Biochemist: A tryptophan sits in the strands at the heart of this site. What protein is it in, and what binds there?

Structural biologist: The target is a cupin domain-containing (S)-ureidoglycine aminohydrolase from flowering plants, and the candidate binder is an antibody Fv. All structures and outcomes here are model predictions, untested by experiment.

Biochemist: The target sequence is: MAPKGPSRHGAPFAVNRWGCPPSKFPWTYSAKETCYLLKGKVKVYPEGSADEYVEIKAGDFVVFPKGMSCTWDVSETVDKHYNFE

The starting Fv is: VH: DVQLQESGPSLVKPSQTLSLTCSVTGDSITRHFYSWIRKFPGNRLEYMGYVHGFDNIYYNPSLKSRISITRDTSKNQYYLDLNSVTTEDTATYYCANDLGLYWGQGTLVTVSA VL: DIVLTQSPATLSVTPGNSVSLSCRASQSVEKRLHWYQQKSHESPRLLIKYATERESGIPSRFSGSGSGTDFTLSINSVETEDFGMYFCQQVEDMPPTFGGGTKLEIK

Co-folded model of the target and the binder:
């Protein structure tokens, strides 16, 4: 949980941000997450799906439902803004 | 620049819980995930797990029921608890950012009666 | 788990000579492999990330090559400060795993 900022780049302190370099790891959303990807490229594989994925890249706006489990396969360093509900 | 520093006891008795703290300075621990890694005598390295958010935790299956990784964002710290230790858990414990790119100084923990 | 096998276990070299250290993965890790140096009583120092990308501040005598299962760390004209342990790490599949290390020592 983190406070909302007044703009994507306008506040030095009020933006939920997260990032990582290329890597592959599991991820679970305990709350609905709204995500805007500033940088990067990632394939998101829903749990139970070995070959099905959604590719998310810089500029994309994505909503992940509460309770979703997945694997992130990051191919380019990601930097995202996010909010929970 | 981001700096990581481990702290905790250097001696733990068998069957007790090993508890360590990683203090992070230079950035918020909410901006990345952070790891624990250990190095055994004889130079074998083992990735233990990471933490980000309260539902995005990974534990190496080899440590499954014994490991707990938690964080306190107000202190910018994250923690390792390893239960029911034996002498086989004697190792240098490191905190690291992400999956291990940049490491703290390390702290030697000896498990001995 | 992906097993990383490093060879040789120990490499004796006279300063000024060049060496190559091997890391072999039990299955493809594409280019998601890192190389670290660790000297006695120090933490691991990142040398090469993603198989070939030299970390900022690392001398140019260090280079990495390979993709898939076979990776090499090369040190051209070894200096006395280069002696110590070298580890590879894969981050393609969880859990990340490490090689057993190569000890580089003075001949």
């Amino acid at each position: 949980m983190a406070p909302k900022g007044p703009s994507r780049h306008g506040a030095p302190f009020a933006v939920n941000r997260w990032g990582c370099p290329p890597s592959k790891f599991p991820w679970t959303y305990s709350a609905k997450e709204t995500c805007y990807l500033l940088k990067g490229k990632v394939k998101v594989y829903p749990e139970g799906s070995a070959d099905e994925y959604v590719e998310i890249k810089a500029g994309d706006f994505v909503v992940f439902p509460k309770g979703m489990s997945c694997t992130w396969d990051v191919s380019e360093t990601v930097d995202k803004h996010y909010n929970f509900e | 620049d981001v700096q990581l520093q481990e702290s905790g006891p250097s001696l733990v008795k068998p069957s007790q819980t090993l508890s360590l703290t990683c203090s992070v300075t230079g950035d918020s621990i909410t901006r990345h995930f952070y790891s624990w890694i250990r190095k055994f005598p004889g130079n074998r390295l083992e990735y233990m797990g990471y933490v980000h958010g309260f539902d995005n935790i990974y534990y190496n299956p080899s440590l499954k029921s014994r490991i707990s990784i938690t964080r306190d964002t107000s202190k910018n710290q994250y923690y390792l608890d390893l239960n029911s230790v034996t002498t086989e858990d004697t190792a240098t414990y490191y905190c690291a950012n992400d999956l291990g790119l940049y490491w703290g100084q390390g702290t030697l923990v000896t498990v001995s009666a | 788990d992906i097993v990383l096998t490093q060879s040789p276990a120990t490499l004796s070299v006279t300063p000024g000579n060049s060496v190559s250290l091997s890391c072999r993965a039990s299955q493809s890790v594409e280019k998601r492999l890192h190389w670290y140096q660790q000297k006695s009583h120090e933490s691991p120092r990142l040398l090469i990330k993603y198989a070939t990308e030299r970390e900022s501040g690392i001398p140019s005598r260090f280079s990495g090559s390979g993709s898939g299962t076979d990776f090499t760390l090369s040190i051209n004209s070894v200096e006395t400060e280069d002696f110590g342990m070298y580890f590879c790490q894969q981050v393609e599949d969880m859990p990340p795993t490490f090689g057993g290390g190569t000890k580089l020592e003075i001949k």

Numbering is sequential along each chain. HC and LC mark the antibody's heavy and light chains, and unmarked residues are the target's, like that tryptophan, W18. What about LC R to N at position 32 with LC E to L at position 92?

Structural biologist: LC R32 lies against S23, forms a salt bridge with D73 and hydrogen-bonds to the V74 backbone; LC E92 grazes K24. Predicted binding is greatly reduced. No reliable pose emerges, perhaps because short, neutral asparagine cannot replace the salt bridge.

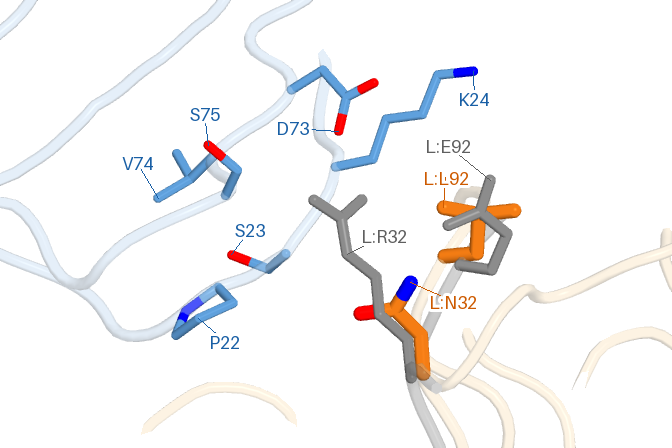
LC R to N at position 32 and E to L at position 92 near K24 and D73, with old side chains gray, new ones orange and target residues blue. Each close-up shows one of several predicted models, with close polar atoms joined by dashes; a bond that most other predictions lack is treated as absent in the text.

Biochemist: And HC F to Y at position 33 with HC D to N at position 55?

Structural biologist: HC F33 rests on W18, C20 and F25, while HC D55 hydrogen-bonds to S30. The pair scores below the reference, our best design so far. Its placement is uncertain, but a hydroxyl may suit that nonpolar patch poorly.

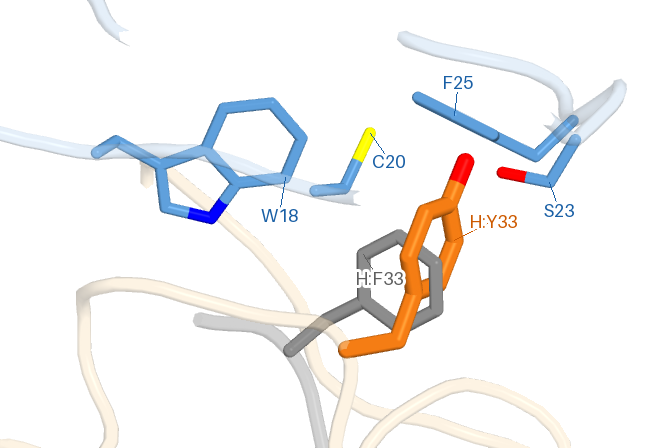
HC F to Y at position 33, overlaid on the reference pose, near W18, C20 and F25.

Biochemist: What about HC F to L at position 54, D to G at 55 and L to E at 101?

Structural biologist: HC F54 brushes S30, HC D55 bonds to it, and HC L101 leans on P21. The calculation strongly disfavors this step and settles on no pose. A charge beside the proline ring may be costly.

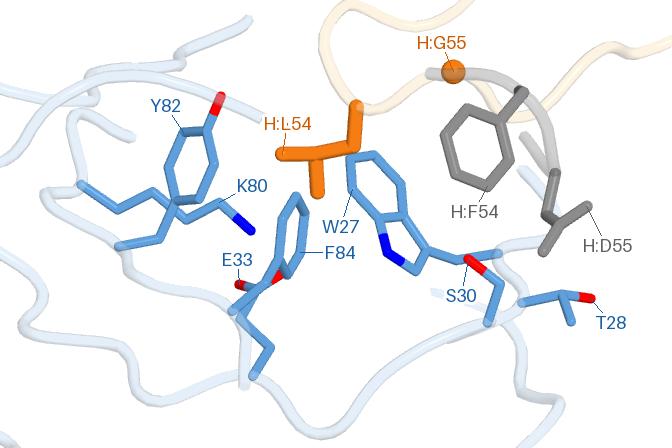
HC F to L at position 54 and D to G at position 55, overlaid on the reference pose, near S30 and Y82.

Biochemist: HC L to W at position 101, with LC R to Q at position 32?

Structural biologist: The leucine touches P21 and the arginine pairs with D73. The variant is predicted to bind much worse. Without a dependable pose, crowding and lost charge are both plausible.

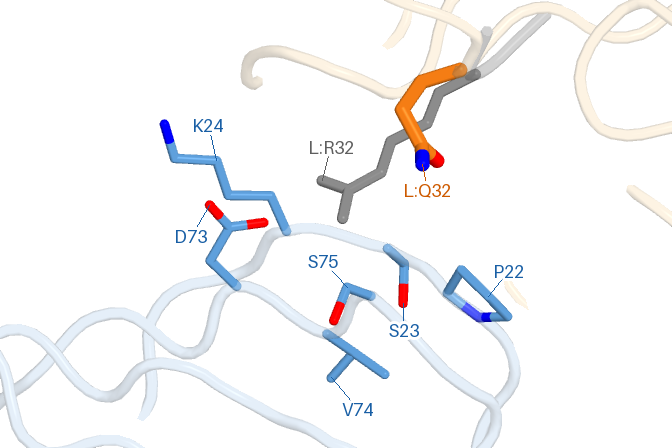
LC R to Q at position 32 near S23, D73 and V74.

Biochemist: HC H to S at position 32, with HC D to V at position 98?

Structural biologist: HC H32 hydrogen-bonds to the G19 backbone, and HC D98 sits against P21. This scores far below the reference, with no clear docking. The cause could be either change.

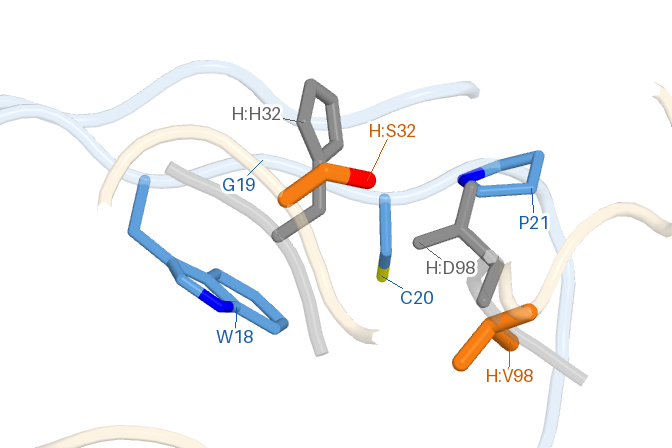
HC H to S at position 32 and D to V at position 98, overlaid on the reference pose, near G19 and P21.

Biochemist: Suppose we combine HC R to D at position 31, HC D to L at 55 and LC R to N at 32?

Structural biologist: HC R31 bonds backbone to backbone with G19, close to the like-charged R17; the others contact S30 and D73. Predicted binding falls sharply, and the pose is unresolved. Any relief of repulsion may be outweighed by losing the LC salt bridge.

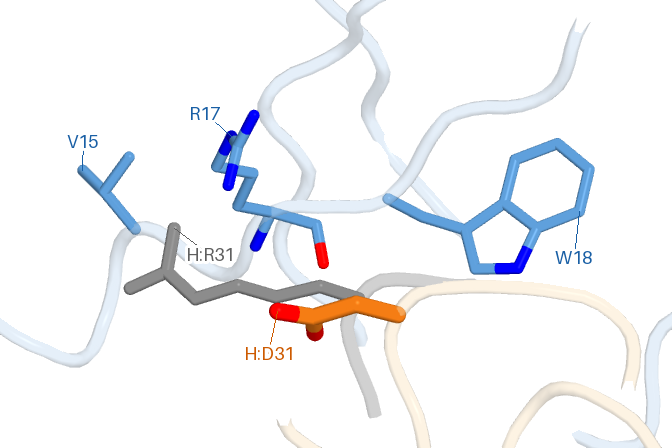
HC R to D at position 31 near R17 and W18.

Biochemist: HC D to I at position 98, with LC V to T at position 91?

Structural biologist: The aspartate meets P21; the valine skims S23 and K24. This is heavily disfavored by the calculation, with no trustworthy pose. As with valine, a branched nonpolar residue may fit HC 98 badly.

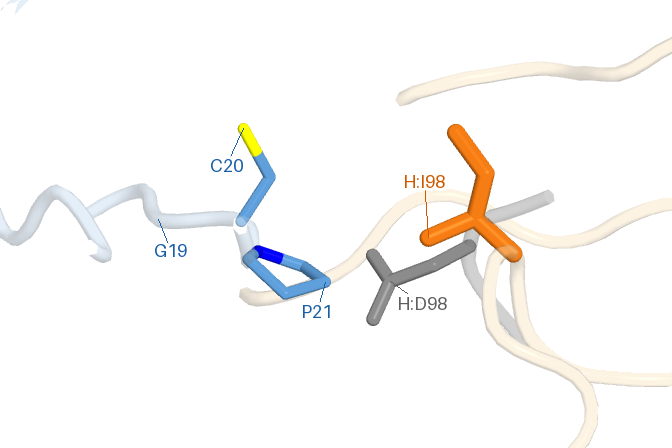
HC D to I at position 98, overlaid on the reference pose, near C20 and P21.

Biochemist: HC D to N at position 55, with LC Y to G at position 50?

Structural biologist: Besides the aspartate's bond to S30, this involves LC Y50, which covers P22 and hydrogen-bonds to its backbone. Predicted binding is reduced. The pose is doubtful, though glycine would presumably leave P22 uncovered.

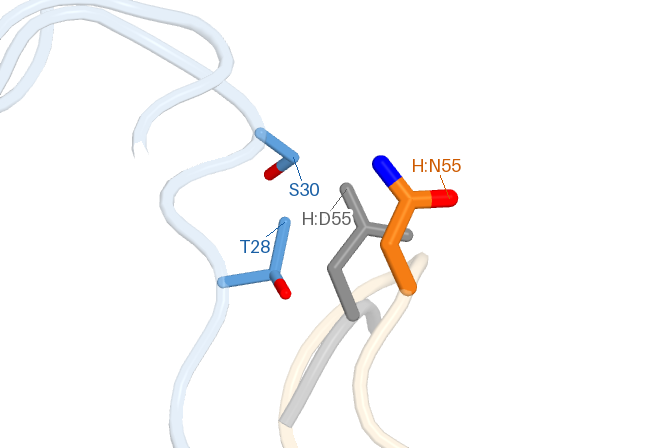
HC D to N at position 55 near T28 and S30.

Biochemist: HC N to W at position 56, with LC M to W at position 94?

Structural biologist: HC N56 lies on W27 and bonds to the T28 backbone; LC M94 touches F25. The result scores well below the reference and finds no convincing pose. The tryptophans may be too bulky.

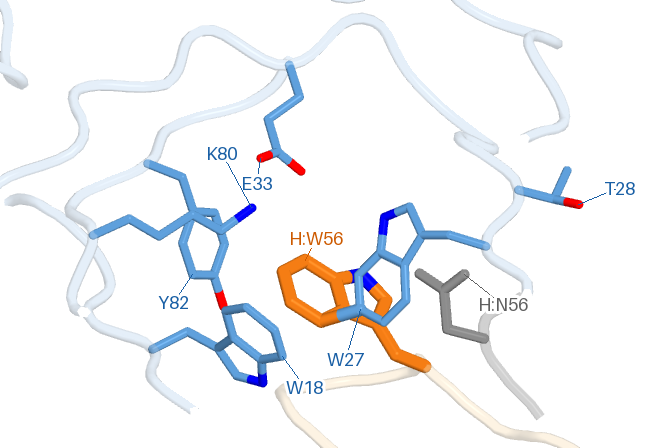
HC N to W at position 56 near W27 and T28.

Biochemist: HC H to R at position 32, with LC P to A at position 96?

Structural biologist: The histidine bonds to G19, while the proline makes no lasting target contact. Predicted binding is essentially unchanged, so the reference stays. HC R32 rests on G19, LC A96 stays clear, and gains at Y82, S23 and K24 may offset HC L101 leaving P21.

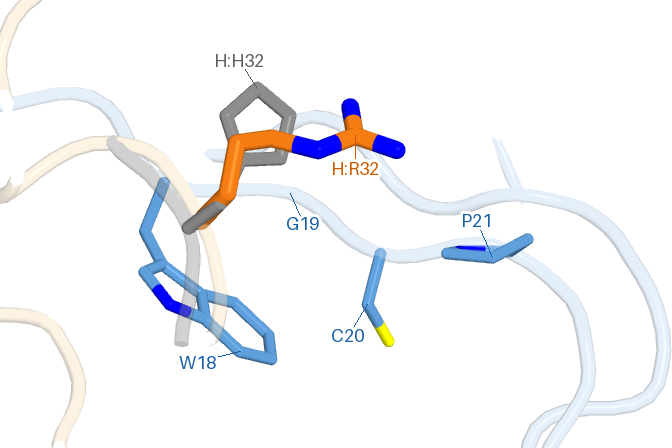
HC H to R at position 32 near W18 and G19.

Biochemist: HC Y to D at position 50, HC L to G at 101 and LC M to E at 94?

Structural biologist: HC Y50 and LC M94 both touch F25, the tyrosine also bonds to the P26 backbone, and the leucine meets P21. The trio is predicted to bind far worse. No pose is credible; carboxylates probably make poor neighbors for F25.

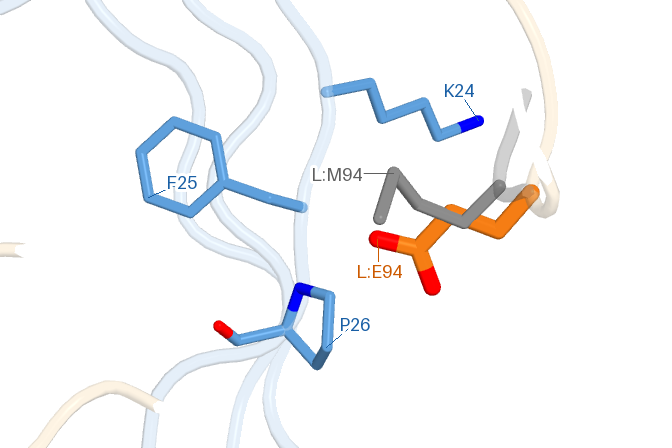
LC M to E at position 94, overlaid on the reference pose, near F25 and P26.

Biochemist: HC H to R at position 32, with LC E to K at position 30?

Structural biologist: The histidine has its G19 bond, and the glutamate has no regular partner. The calculation favors this pair, which becomes the reference. HC R32 again rests on G19, and LC K30 just reaches D73. Since the arginine brought no net gain earlier, a positive charge near D73 is the likelier help, though it is never tested alone.

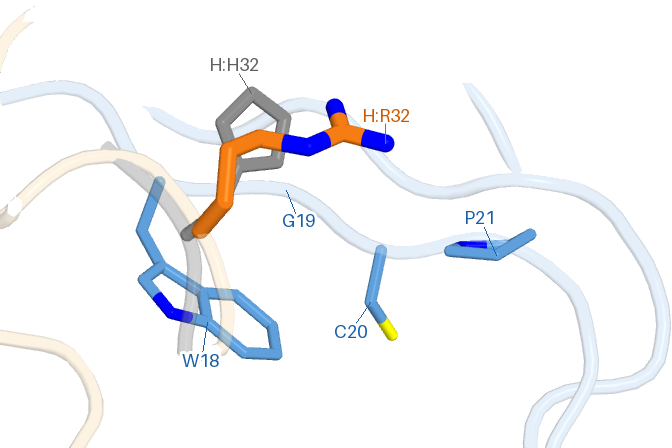
HC H to R at position 32 beside G19 and C20.

Biochemist: HC F to P at position 54, LC V to M at 91 and LC E to D at 92?

Structural biologist: HC F54 now lies on Y82 and F84; the LC residues graze the stretch from P22 to K24. Predicted binding is improved, and all three carry forward. HC P54 keeps both aromatic partners, and the LC contacts stay light. That leaves the gain unexplained, although proline might stiffen the loop.

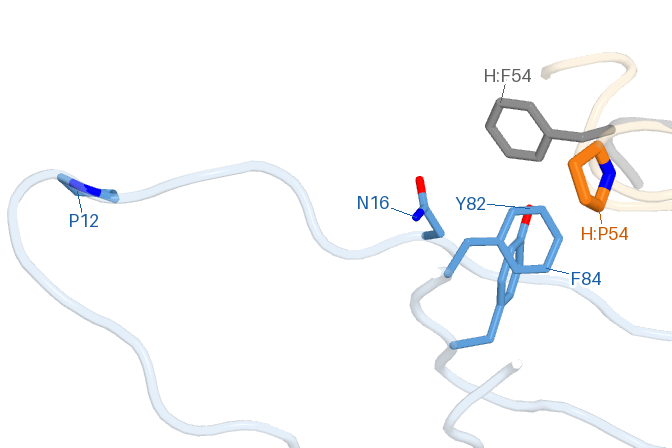
HC F to P at position 54 near Y82 and F84.

Biochemist: HC D to G at position 55, with LC Y to D at position 50?

Structural biologist: These hydrogen-bond to S30 and the P22 backbone, respectively. The variant scores above the reference and replaces it. Both bonds disappear, as does one from HC H52 to W18, but LC D50 still touches P22 and HC R32 gains a backbone hydrogen bond with W18. Glycine may let the loop settle beside the new proline, which was absent when it appeared before.

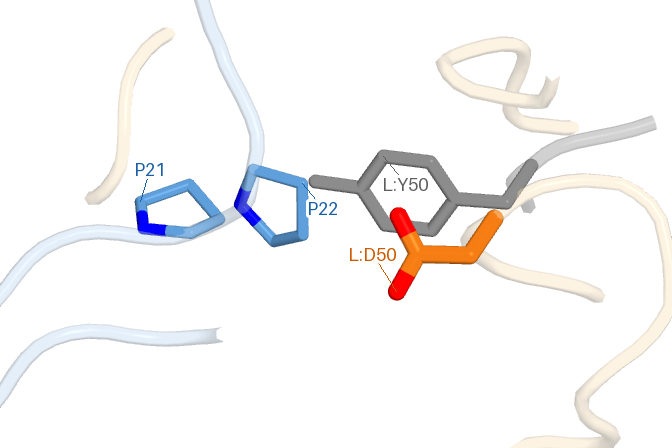
LC Y to D at position 50 near P21 and P22.

Biochemist: HC F to M at position 33, H to V at 52 and Y to L at 58?

Structural biologist: HC F33 covers W18, C20 and F25, HC H52 meets W18 and W27, and HC Y58 brushes P26. Predicted binding drops steeply. The replacements keep those partners, but HC R32 and HC P54 lose their W18 contacts. Flat rings may fit this aromatic surface better.

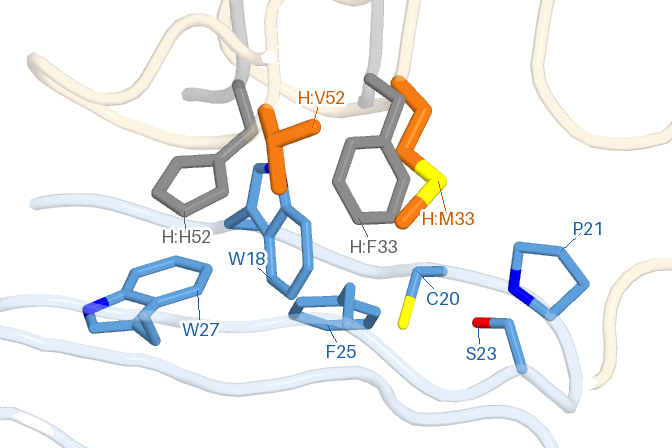
HC F to M at position 33 and H to V at position 52 near W18, F25 and W27.

Biochemist: HC F to Y at position 33, with HC L to M at position 101?

Structural biologist: The phenylalanine occupies that same patch, and the leucine is back against P21. The calculation strongly disfavors the pair. Unaltered contacts offer no explanation, though the hydroxyl is again a suspect.

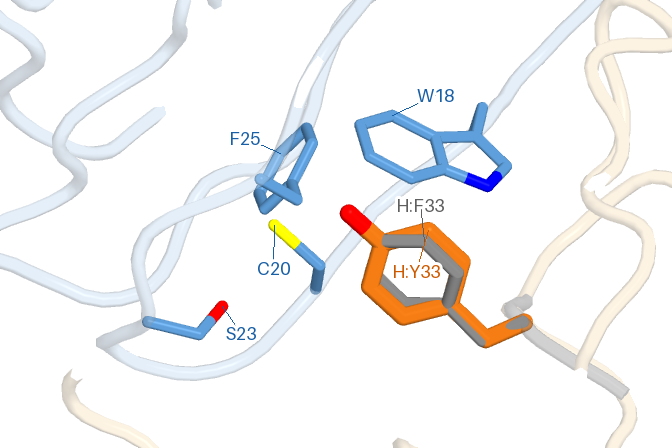
HC F to Y at position 33 near W18, C20 and F25.

Biochemist: HC R to H at position 32, with HC P to L at position 54?

Structural biologist: The arginine bonds with W18, and the proline touches W18, W27 and Y82. This scores far below the reference. HC H32 returns to G19, while HC L54 contacts W27, Y82 and F84. Both release W18, which may explain the loss.

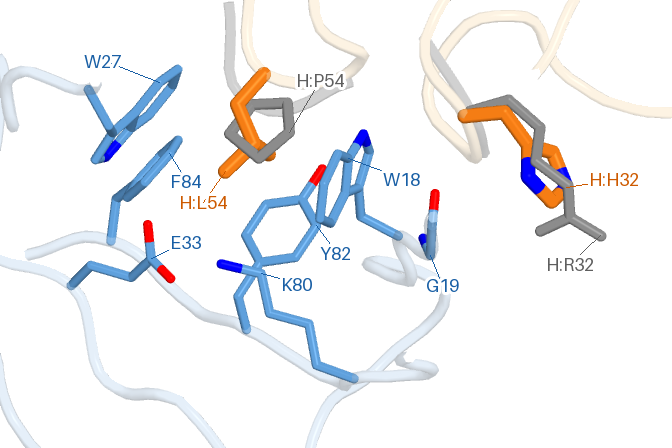
HC P to L at position 54 and R to H at position 32 near W18, G19 and Y82.

Biochemist: Which design is best overall?

Structural biologist: The one with HC R32, P54 and G55 and LC K30, D50, M91 and D92. It is predicted to bind far better than the start, with a confidently modelled interface that includes a salt bridge from LC K30 to D73. Its sequence is: VH: DVQLQESGPSLVKPSQTLSLTCSVTGDSITRRFYSWIRKFPGNRLEYMGYVHGPGNIYYNPSLKSRISITRDTSKNQYYLDLNSVTTEDTATYYCANDLGLYWGQGTLVTVSA VL: DIVLTQSPATLSVTPGNSVSLSCRASQSVKKRLHWYQQKSHESPRLLIKDATERESGIPSRFSGSGSGTDFTLSINSVETEDFGMYFCQQMDDMPPTFGGGTKLEIK

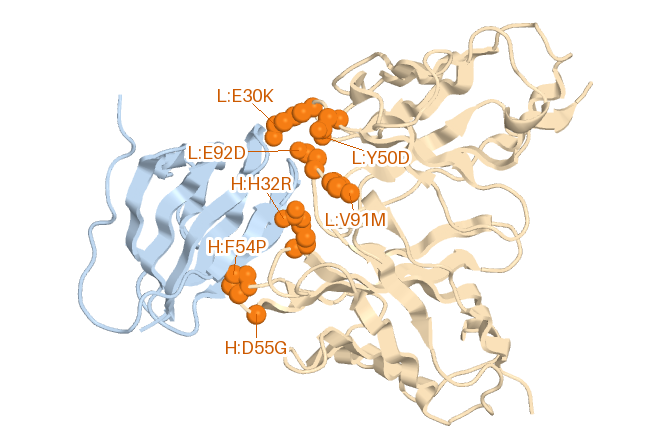
The final complex, with the target pale blue, the binder pale orange and side chains that differ from the start as orange spheres.

Biochemist: So what does this target want?

Structural biologist: The predictions favor close cover of W18, F25 and W27: phenylalanine at HC 33, histidine at HC 52, proline at HC 54 and methionine at LC 94. Around that cover, they favor arginine at HC 32 bonding with W18, glycine at HC 55, asparagine at HC 56 bonding to T28, and HC D98 and L101 against P21. D73 is best met by positive side chains at LC 30 and 32. They disfavor neutralizing LC R32, altering HC F33, putting acids beside F25 and adding tryptophans at the positions tried. Because changes always come in groups, each individual preference remains an inference.